Antibody Fv mutants against cytochrome c oxidase assembly factor 6

The target is cytochrome c oxidase assembly factor 6 from Mucorineae, possibly just one domain of it. The site is mostly helical and sets long, charged side chains beside aromatic rings, so a binder has to accommodate charge and cover hydrophobic surface within the same small area. All structures and binding effects described here are computed, and none are measured.

Target sequence: MTESKPPTREERKRCWFVRDQYFGCLDKLNINDPTVVDKNPEKATECLSLKKGYEEGCMASWVEYFNKRRVLDLRQKQYLELSQQQAAK

Starting Fv: VH: QVQLKESGPGILQPSQTLSLTCSFSGFSMTGLDFEISWIRQPSGKGLEWLAHISALDQKDYNPSLKSRLKISKDTSNNQVFLKITSVDTADTATYYCVQDIKAYWGQGTSVTVSS VL: DIVLTQSPGSLAVSLGQRATISCRASESFYSAGADYLHWYQQKPGQPPKLLIYRASNRASGIPDRFSGSGSRTDFTLTINPVEADDVATYYCQQDLHDPVTFGAGTKLEIK

In silico complex, binder last:
């Protein structure tokens, strides 16, 4: 078995575009963790066609990476906002 | 508030290696939006894309310059580097680092290759 | 390399009038429902500033008098109405295919 080739610029752009469409849909529903949709697709019915486009348009390793990064980045954003509220004068 | 700042030698002589640093803040090198490009512009002229690096360490180079270019990153310090070997006067330009997805540009750093 | 041909090379437009700048591509850069053609504004001594991304989407903070249109190989930037602050050079760019390429630029002046 050979390793996957790195994506081309076109493949990266396509992947990031469809990722942003799906993540944008999740943002509107206030769903931070994409595994919630994996386990409970009925909670994001309007995003399912975008989810399919994202998962087909990106390498599986990139989907795994971006889903993980979404959760970590949003948790860090929430933490910084709470810290700023607690530090406010 | 995304900020990028380029630094470089200002002036160097032909045949030397140009080393450029992009220091940035307001986004993560491991985040969803990490893509950095280097673009240059000779005075009064158009824009030329040089190289790109992304979060999964994917690198792309302008084919016309690829043998002379090396892009790299330092995750610990939020820095991206570009080296250009064997410079000559045609490499005189303002050099920009750019966060690609949202198109945040640094102020640019002027580089002159003098004979 | 994808060549982007801008026209005109320069134009002078009266305040309050319409400016139209063309960008023609040597080949398409359409993918996944989007044309990867972007428009930048550059004033002397400053880096370029993104105006329009993916052919027709205004970047954050860009007034609606800037609009982009076109598809496939023919694209247009429209500035209507032109204001004094719009004196600049405008570049189109494609970033779907390596190398990323730019048009040669169009200088806009107020006459």
């Amino acid at each position: 078995m050979t390793e996957s080739k790195p994506p081309t610029r076109e493949e990266r752009k396509r992947c990031w575009f469809v990722r942003d469409q799906y993540f944008g849909c999740l943002d509107k529903l206030n769903i931070n963790d994409p595994t919630v949709v994996d386990k409970n697709p009925e909670k994001a019915t309007e995003c399912l066609s975008l989810k399919k486009g994202y998962e087909e348009g990106c390498m599986a390793s990139w989907v795994e990476y971006f889903n993980k990064r979404r959760v970590l980045d949003l948790r860090q954003k929430q933490y910084l906002e709470l810290s700023q509220q607690q530090a406010a004068k | 508030q995304v900020q990028l700042k380029e630094s470089g030698p200002g002036i160097l002589q032909p045949s030397q290696t140009l080393s450029l640093t992009c220091s940035f803040s307001g986004f993560s090198m491991t985040g969803l939006d990490f893509e950095i490009s280097w673009i240059r512009q000779p005075s009064g002229k158009g824009l030329e894309w040089l190289a790109h690096i992304s979060a999964l360490d994917q690198k792309d180079y302008n084919p016309s310059l690829k043998s002379r270019l090396k892009i790299s990153k330092d995750t610990s310090n939020n820095q991206v580097f570009l080296k250009i070997t064997s410079v000559d006067t045609a490499d005189t330009a303002t050099y920009y680092c750019v966060q690609d997805i949202k198109a945040y540009w640094g102020q640019g750093t002027s580089v002159t290759v003098s004979s | 390399d994808i060549v982007l041909t801008q026209s005109p090379g320069s134009l002078a437009v009266s305040l309050g009038q319409r400016a139209t700048i063309s960008c023609r591509a040597s080949e398409s850069f359409y993918s996944a429902g989007a044309d990867y053609l972007h428009w930048y504004q550059q004033k002397p001594g400053q880096p370029p500033k993104l105006l329009i991304y993916r052919a027709s989407n205004r970047a954050s903070g860009i007034p609606d008098r800037f609009s982009g249109s076109g598809s496939r190989t023919d694209f247009t930037l429209t500035i209507n109405p032109v204001e004094a602050d719009d004196v600049a050079t405008y570049y189109c760019q494609q970033d779907l295919h390596d190398p990323v390429t730019f048009g040669a630029g169009t200088k806009l002046e107020i006459k």

Numbering runs sequentially along each chain. Binder residues are marked heavy-chain or light-chain, and all others belong to the target. Each mutant is made from, and compared with, the template, meaning the best design so far.

1. The mutation modeled is heavy-chain F34→M, and it appears to leave binding about the same. Both the ring and the flexible thioether only graze W16 from this CDR-H1 position, so there seems to be little at stake in the exchange. The template is unchanged.

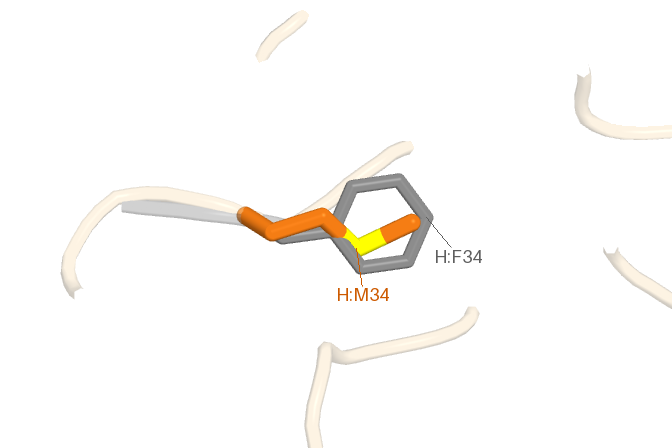
Heavy-chain F34→M, with no target residue near enough to draw; in close-ups the old side chain is gray, the new one orange and target residues blue. The close-ups each come from a single predicted structure, whose polar contacts are dashed; the description keeps to bonds found in a majority of the models.

2. Incorporating heavy-chain I101→Q is predicted to boost affinity. Glutamine keeps this CDR-H3 position against W16 while adding a polar tip. Heavy-chain L32 gains packing with W62 and Y65, and heavy-chain D33 with W16, although backbone hydrogen bonds from heavy-chain T30 and L32 disappear. The benefit may come from this resettling of CDR-H1. The mutant becomes the template.

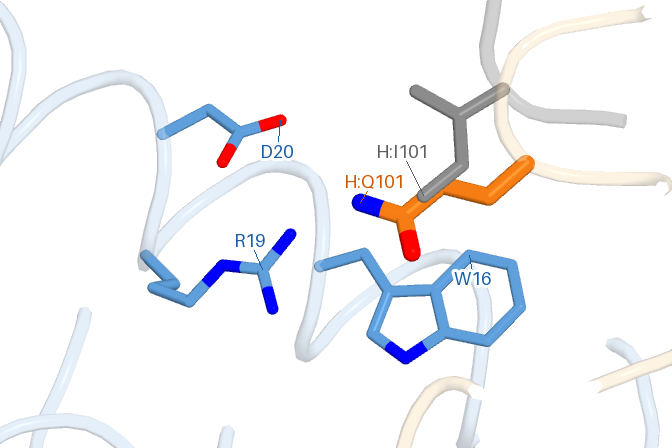
Heavy-chain I101→Q with target W16, R19 and D20.

3. With heavy-chain G31→P + heavy-chain L56→F + light-chain L96→N, binding drops sharply, per model. In the template, heavy-chain G31 skims Y65, heavy-chain L56 rests on P6, and light-chain L96 lies against E10 and K13. The mutant has no reliable placement on the target. A stiffer backbone, added bulk or lost hydrophobic packing could each be responsible, and none is kept.

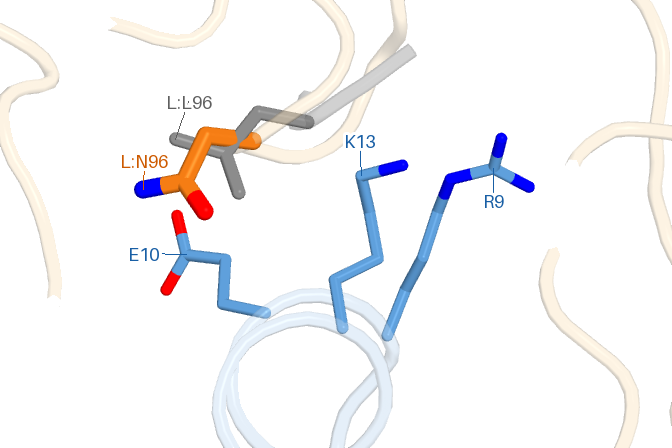
Light-chain L96→N with target R9, E10 and K13.

4. Once light-chain Y36→F is in the sequence, predicted affinity is higher. The CDR-L1 tyrosine packs on K13 and hydrogen-bonds to its backbone. Phenylalanine gives up that bond but contacts both K13 and F17, suggesting that a nonpolar ring fits better between the lysine's carbon chain and the aromatic neighbor. Contacts also shift elsewhere, including a new salt bridge from heavy-chain E35 to R9. This becomes the template.

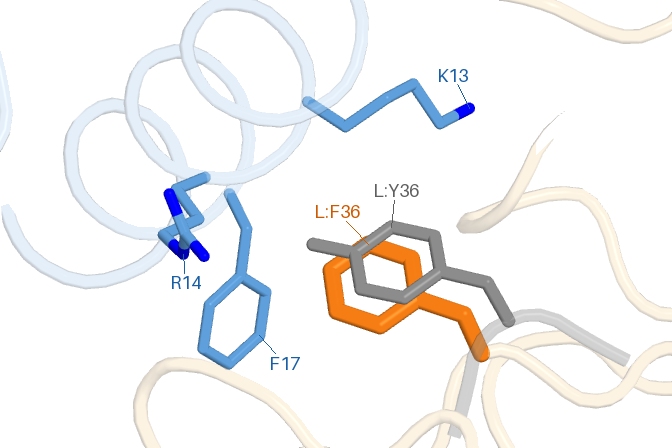
Light-chain Y36→F with target K13, R14 and F17.

5. Heavy-chain D100→E gives essentially no change in computed affinity. The CDR-H3 aspartate has no lasting target contact, whereas glutamate, one methylene longer, reaches R9 and forms a salt bridge. Other acids already serve R9, which may explain why another adds little. The template keeps aspartate.

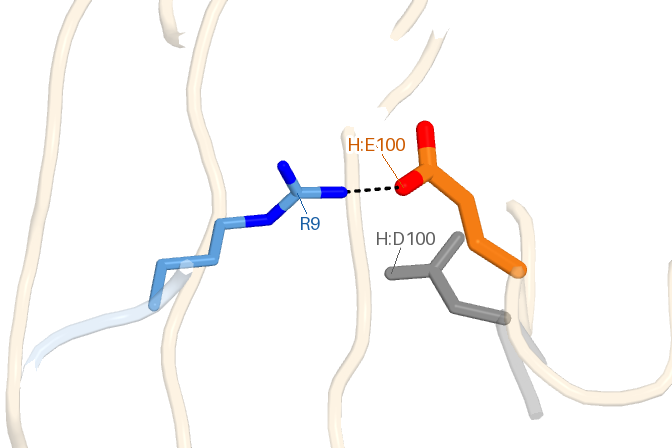
Heavy-chain D100→E with target R9.

6. Here the model has light-chain F36→L, which appears to impair binding severely. Leucine holds neither of the ring's contacts with K13 and F17, and a regained hydrogen bond from heavy-chain H52 to R12 does not compensate. Hydrophobicity alone seems insufficient without the ring's reach and flat face. Phenylalanine stays.

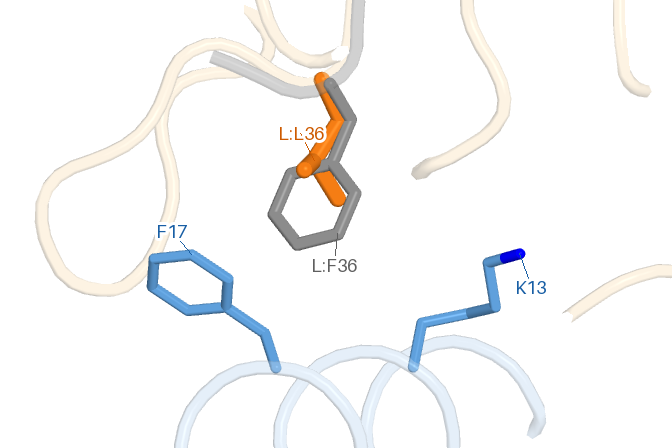
Light-chain F36→L with target K13 and F17.

7. Incorporating heavy-chain D60→Y + heavy-chain Q101→L + light-chain R54→A is expected to leave affinity roughly unaltered. The tyrosine packs on R9 and hydrogen-bonds to its backbone, where aspartate is only marginally in touch. The leucine retains W16 but lacks the hydrogen bond to D20 that glutamine makes in this template. The alanine still meets F17, while light-chain A32 loses it. Gains and losses may cancel, and the template stands.

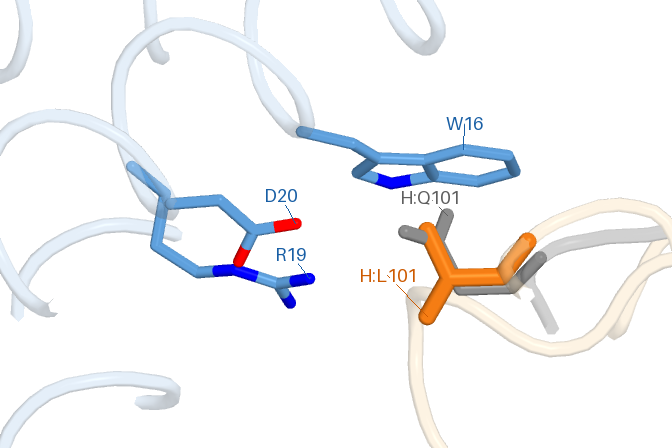
Heavy-chain Q101→L with target W16, R19 and D20.

8. With heavy-chain E35→K + heavy-chain S54→D + light-chain F36→Q, binding falls steeply, per model. No dependable pose emerges. Heavy-chain E35 pairs with R9 and R12 and packs on W16 in the template, so lysine would probably face repulsion. Glutamine also removes the ring from K13 and F17, while the replaced serine only brushes R12. The effects cannot be separated, and the set is dropped.

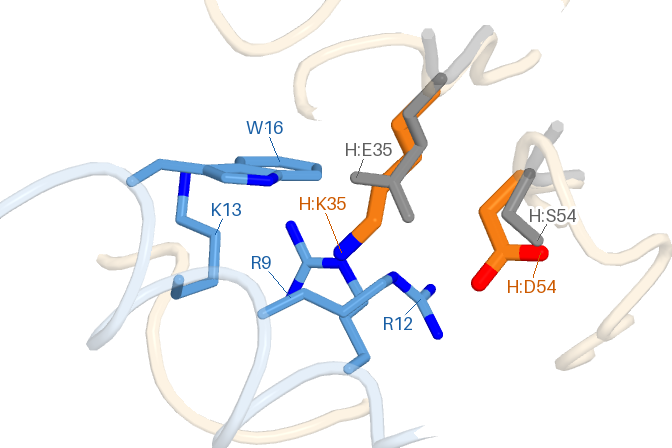
Heavy-chain E35→K + S54→D, laid onto the template's pose, with target R9, R12, K13 and W16.

9. Once light-chain A32→F is in place, predicted affinity is lower. Alanine sits against F17 from CDR-L1, whereas the larger ring goes to R14, V18 and G57. Light-chain S31 loses R14, and heavy-chain E35 loses its salt bridge to R9. The extra bulk seems to disturb the surrounding fit, so alanine stays.

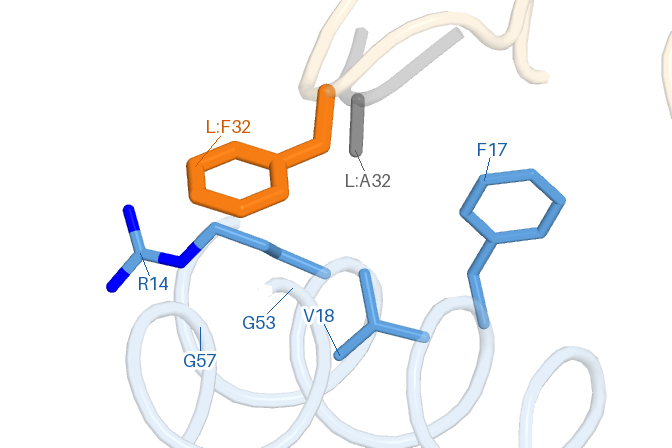
Light-chain A32→F with target R14, F17, V18, G53 and G57.

10. Heavy-chain L32→E shows a large loss in computed affinity. Leucine nestles against the aromatic cluster of W62, Y65 and F66. Glutamate loses all that packing and makes only a backbone hydrogen bond to Y65. A carboxylate is costly to strip of water and probably suits this hydrophobic patch poorly. Leucine is retained.

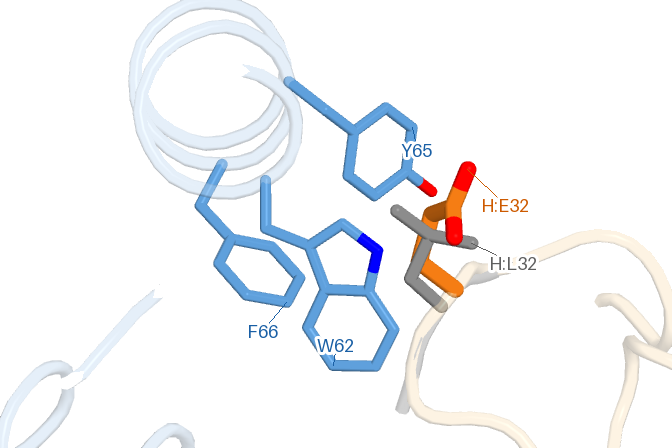
Heavy-chain L32→E with target W62, Y65 and F66.

11. The change modeled is light-chain A32→L, and it appears to weaken binding. Leucine keeps F17 and adds R14, so the contacts alone do not explain the decline. Together with mutant 9, it suggests that this position prefers a small side chain. The template is unchanged.

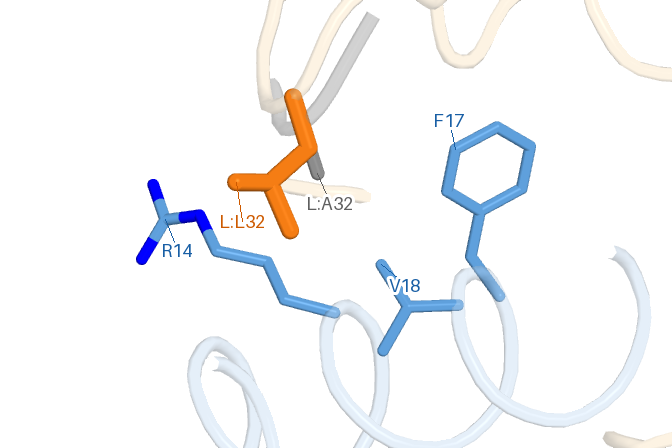
Light-chain A32→L with target R14, F17 and V18.

12. Incorporating heavy-chain D100→E + light-chain Y30→S + light-chain H97→Y is predicted to raise affinity. The glutamate now bridges R9 and K13, while heavy-chain E35 lets go of R9. Light-chain position 30 has no persistent contact in either form, but neighboring light-chain S31 moves from R14 to hydrogen-bond with E10. In CDR-L3, tyrosine keeps histidine's packing on E10 without its hydrogen bond. The glutamate alone is neutral in mutant 5, so the gain probably needs at least one light-chain mutation. All three enter the template.

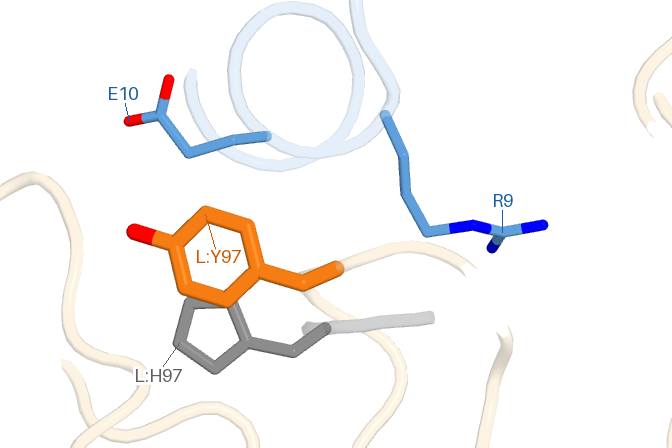
Light-chain H97→Y with target R9 and E10.

13. With heavy-chain T30→S + heavy-chain A103→G + light-chain F36→Y, binding drops, per model. The serine gains a backbone hydrogen bond to Y65, and heavy-chain position 103 stays out of contact. The tyrosine recovers its bond to the K13 backbone but loses F17, and heavy-chain D33 loses its salt bridge to R69. Mutant 4 makes the restored hydroxyl a plausible cause, though the other mutations may contribute. None is kept.

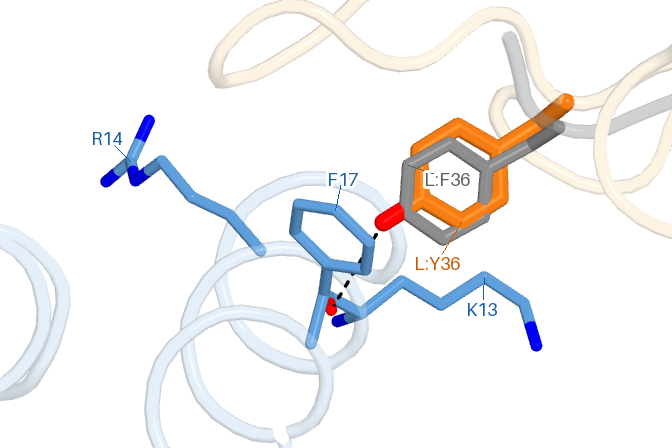
Light-chain F36→Y with target K13, R14 and F17.

14. Once light-chain V100→I is introduced, expected affinity is about the same. Both branched side chains lie against R9 from CDR-L3. Heavy-chain E100 loses its salt bridge to K13 and light-chain D95 its packing there, with no evident net cost. The extra carbon seems tolerated, but the template keeps valine.

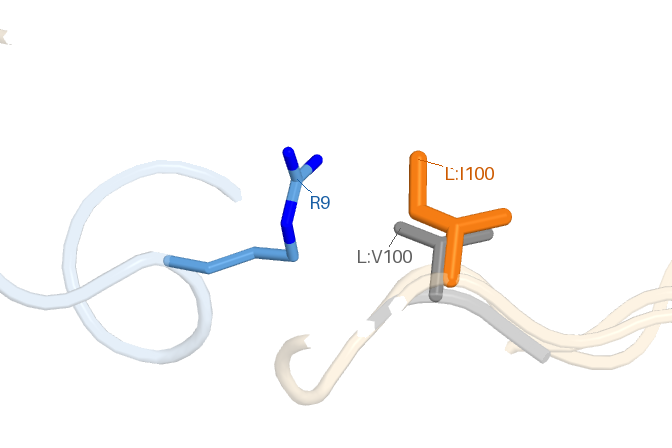
Light-chain V100→I with target R9.

15. Light-chain D95→Q brings a loss in computed affinity. Glutamine still packs on K13, but a neutral hydrogen bond replaces the CDR-L3 aspartate's salt bridge. Heavy-chain E100 also disengages from K13. The lysine is left without an acidic partner, which likely accounts for the decline. Aspartate stays.

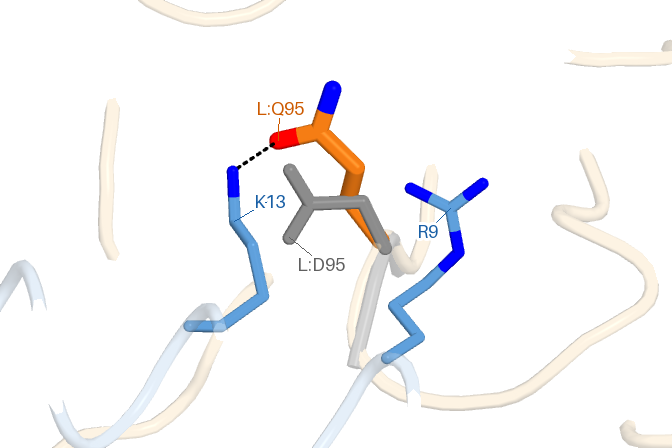
Light-chain D95→Q with target R9 and K13.

16. The combination modeled is light-chain A32→F + L96→F + D98→I, and it appears to impair binding. Light-chain F32 touches R14 and F17, as alanine does in this template. Light-chain F96 trades leucine's packing on E10 and K13, and its backbone pairing with E10, for a backbone hydrogen bond to R9. Light-chain I98 packs on R9 but cannot form the salt bridge. The first mutation is already unfavorable in mutant 9, so the cost of the others is uncertain. The set is dropped.

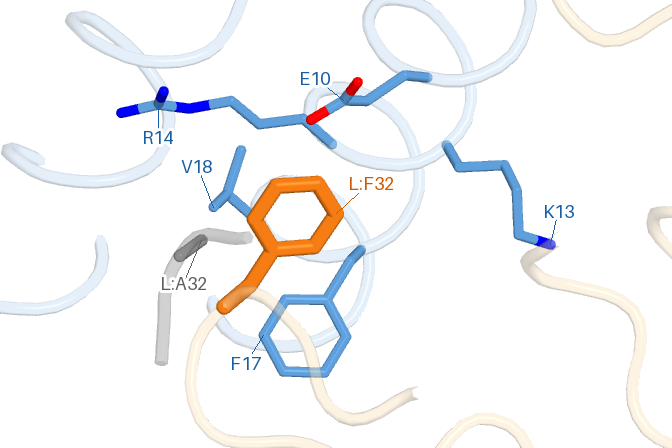
Light-chain A32→F with target E10, K13, R14, F17 and V18.

17. Incorporating light-chain F36→N is predicted to reduce affinity greatly. The short, polar amide scarcely reaches K13 and loses F17. Light-chain S31 also comes off E10, and light-chain A32 off R14, suggesting that the ring helps seat the rest of CDR-L1. Phenylalanine remains.

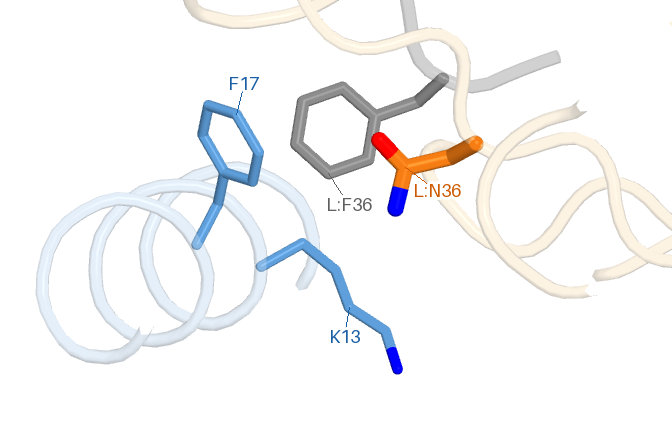
Light-chain F36→N with target K13 and F17.

18. With light-chain D98→R, binding declines, per model. The CDR-L3 aspartate packs and pairs with R9, whereas arginine finds no stable contact, as like charges would suggest. Light-chain S31 and L96 also lose their hydrogen bonds to E10. Heavy-chain E35 picks up R9, but apparently does not make up the difference. The template is unchanged.

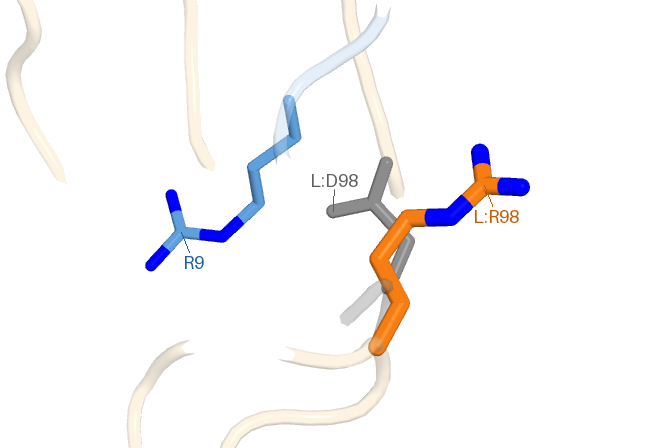
Light-chain D98→R with target R9.

The best design overall is mutant 12, which carries heavy-chain D100→E + I101→Q and light-chain Y30→S + Y36→F + H97→Y. It is predicted to bind far better than the starting Fv, with moderate confidence in the modeled interface.

Final Fv: VH: QVQLKESGPGILQPSQTLSLTCSFSGFSMTGLDFEISWIRQPSGKGLEWLAHISALDQKDYNPSLKSRLKISKDTSNNQVFLKITSVDTADTATYYCVQEQKAYWGQGTSVTVSS VL: DIVLTQSPGSLAVSLGQRATISCRASESFSSAGADFLHWYQQKPGQPPKLLIYRASNRASGIPDRFSGSGSRTDFTLTINPVEADDVATYYCQQDLYDPVTFGAGTKLEIK

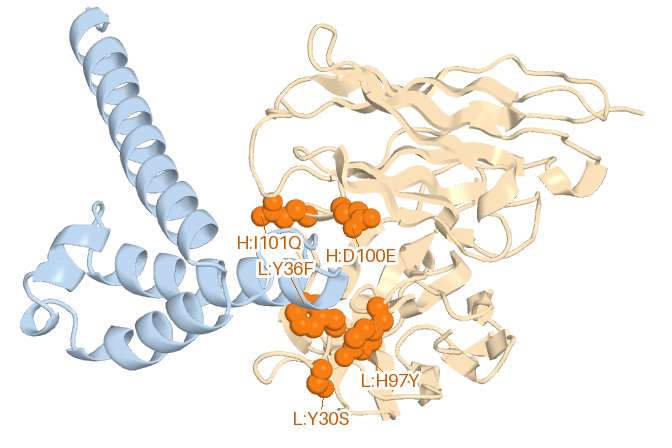
The final complex, with the target pale blue, the binder pale orange and side chains that differ from the start as orange spheres.

The predictions favor well-fitted nonpolar groups on this target's aromatic patches. The clearest preferences are phenylalanine at light-chain 36, against K13 and F17, and leucine over glutamate at heavy-chain 32, against W62, Y65 and F66. Beside F17, light-chain 32 does best as a small alanine. Glutamine is favored over isoleucine at heavy-chain 101, although its own contacts do not persist in the final model.

The basic residues call for acids, with light-chain D95 at K13 and light-chain D98 at R9 having the most direct support. In the final model, heavy-chain D33 also pairs with R19 and R69, heavy-chain E35 with R12, and heavy-chain E100 with R9 and K13, while light-chain S31, L96 and Y97 cover E10. The predictions argue against neutralizing the acid at light-chain 95, placing positive charge opposite R9, enlarging light-chain 32, charging heavy-chain 32, or replacing the plain ring at light-chain 36 with an aliphatic or polar side chain.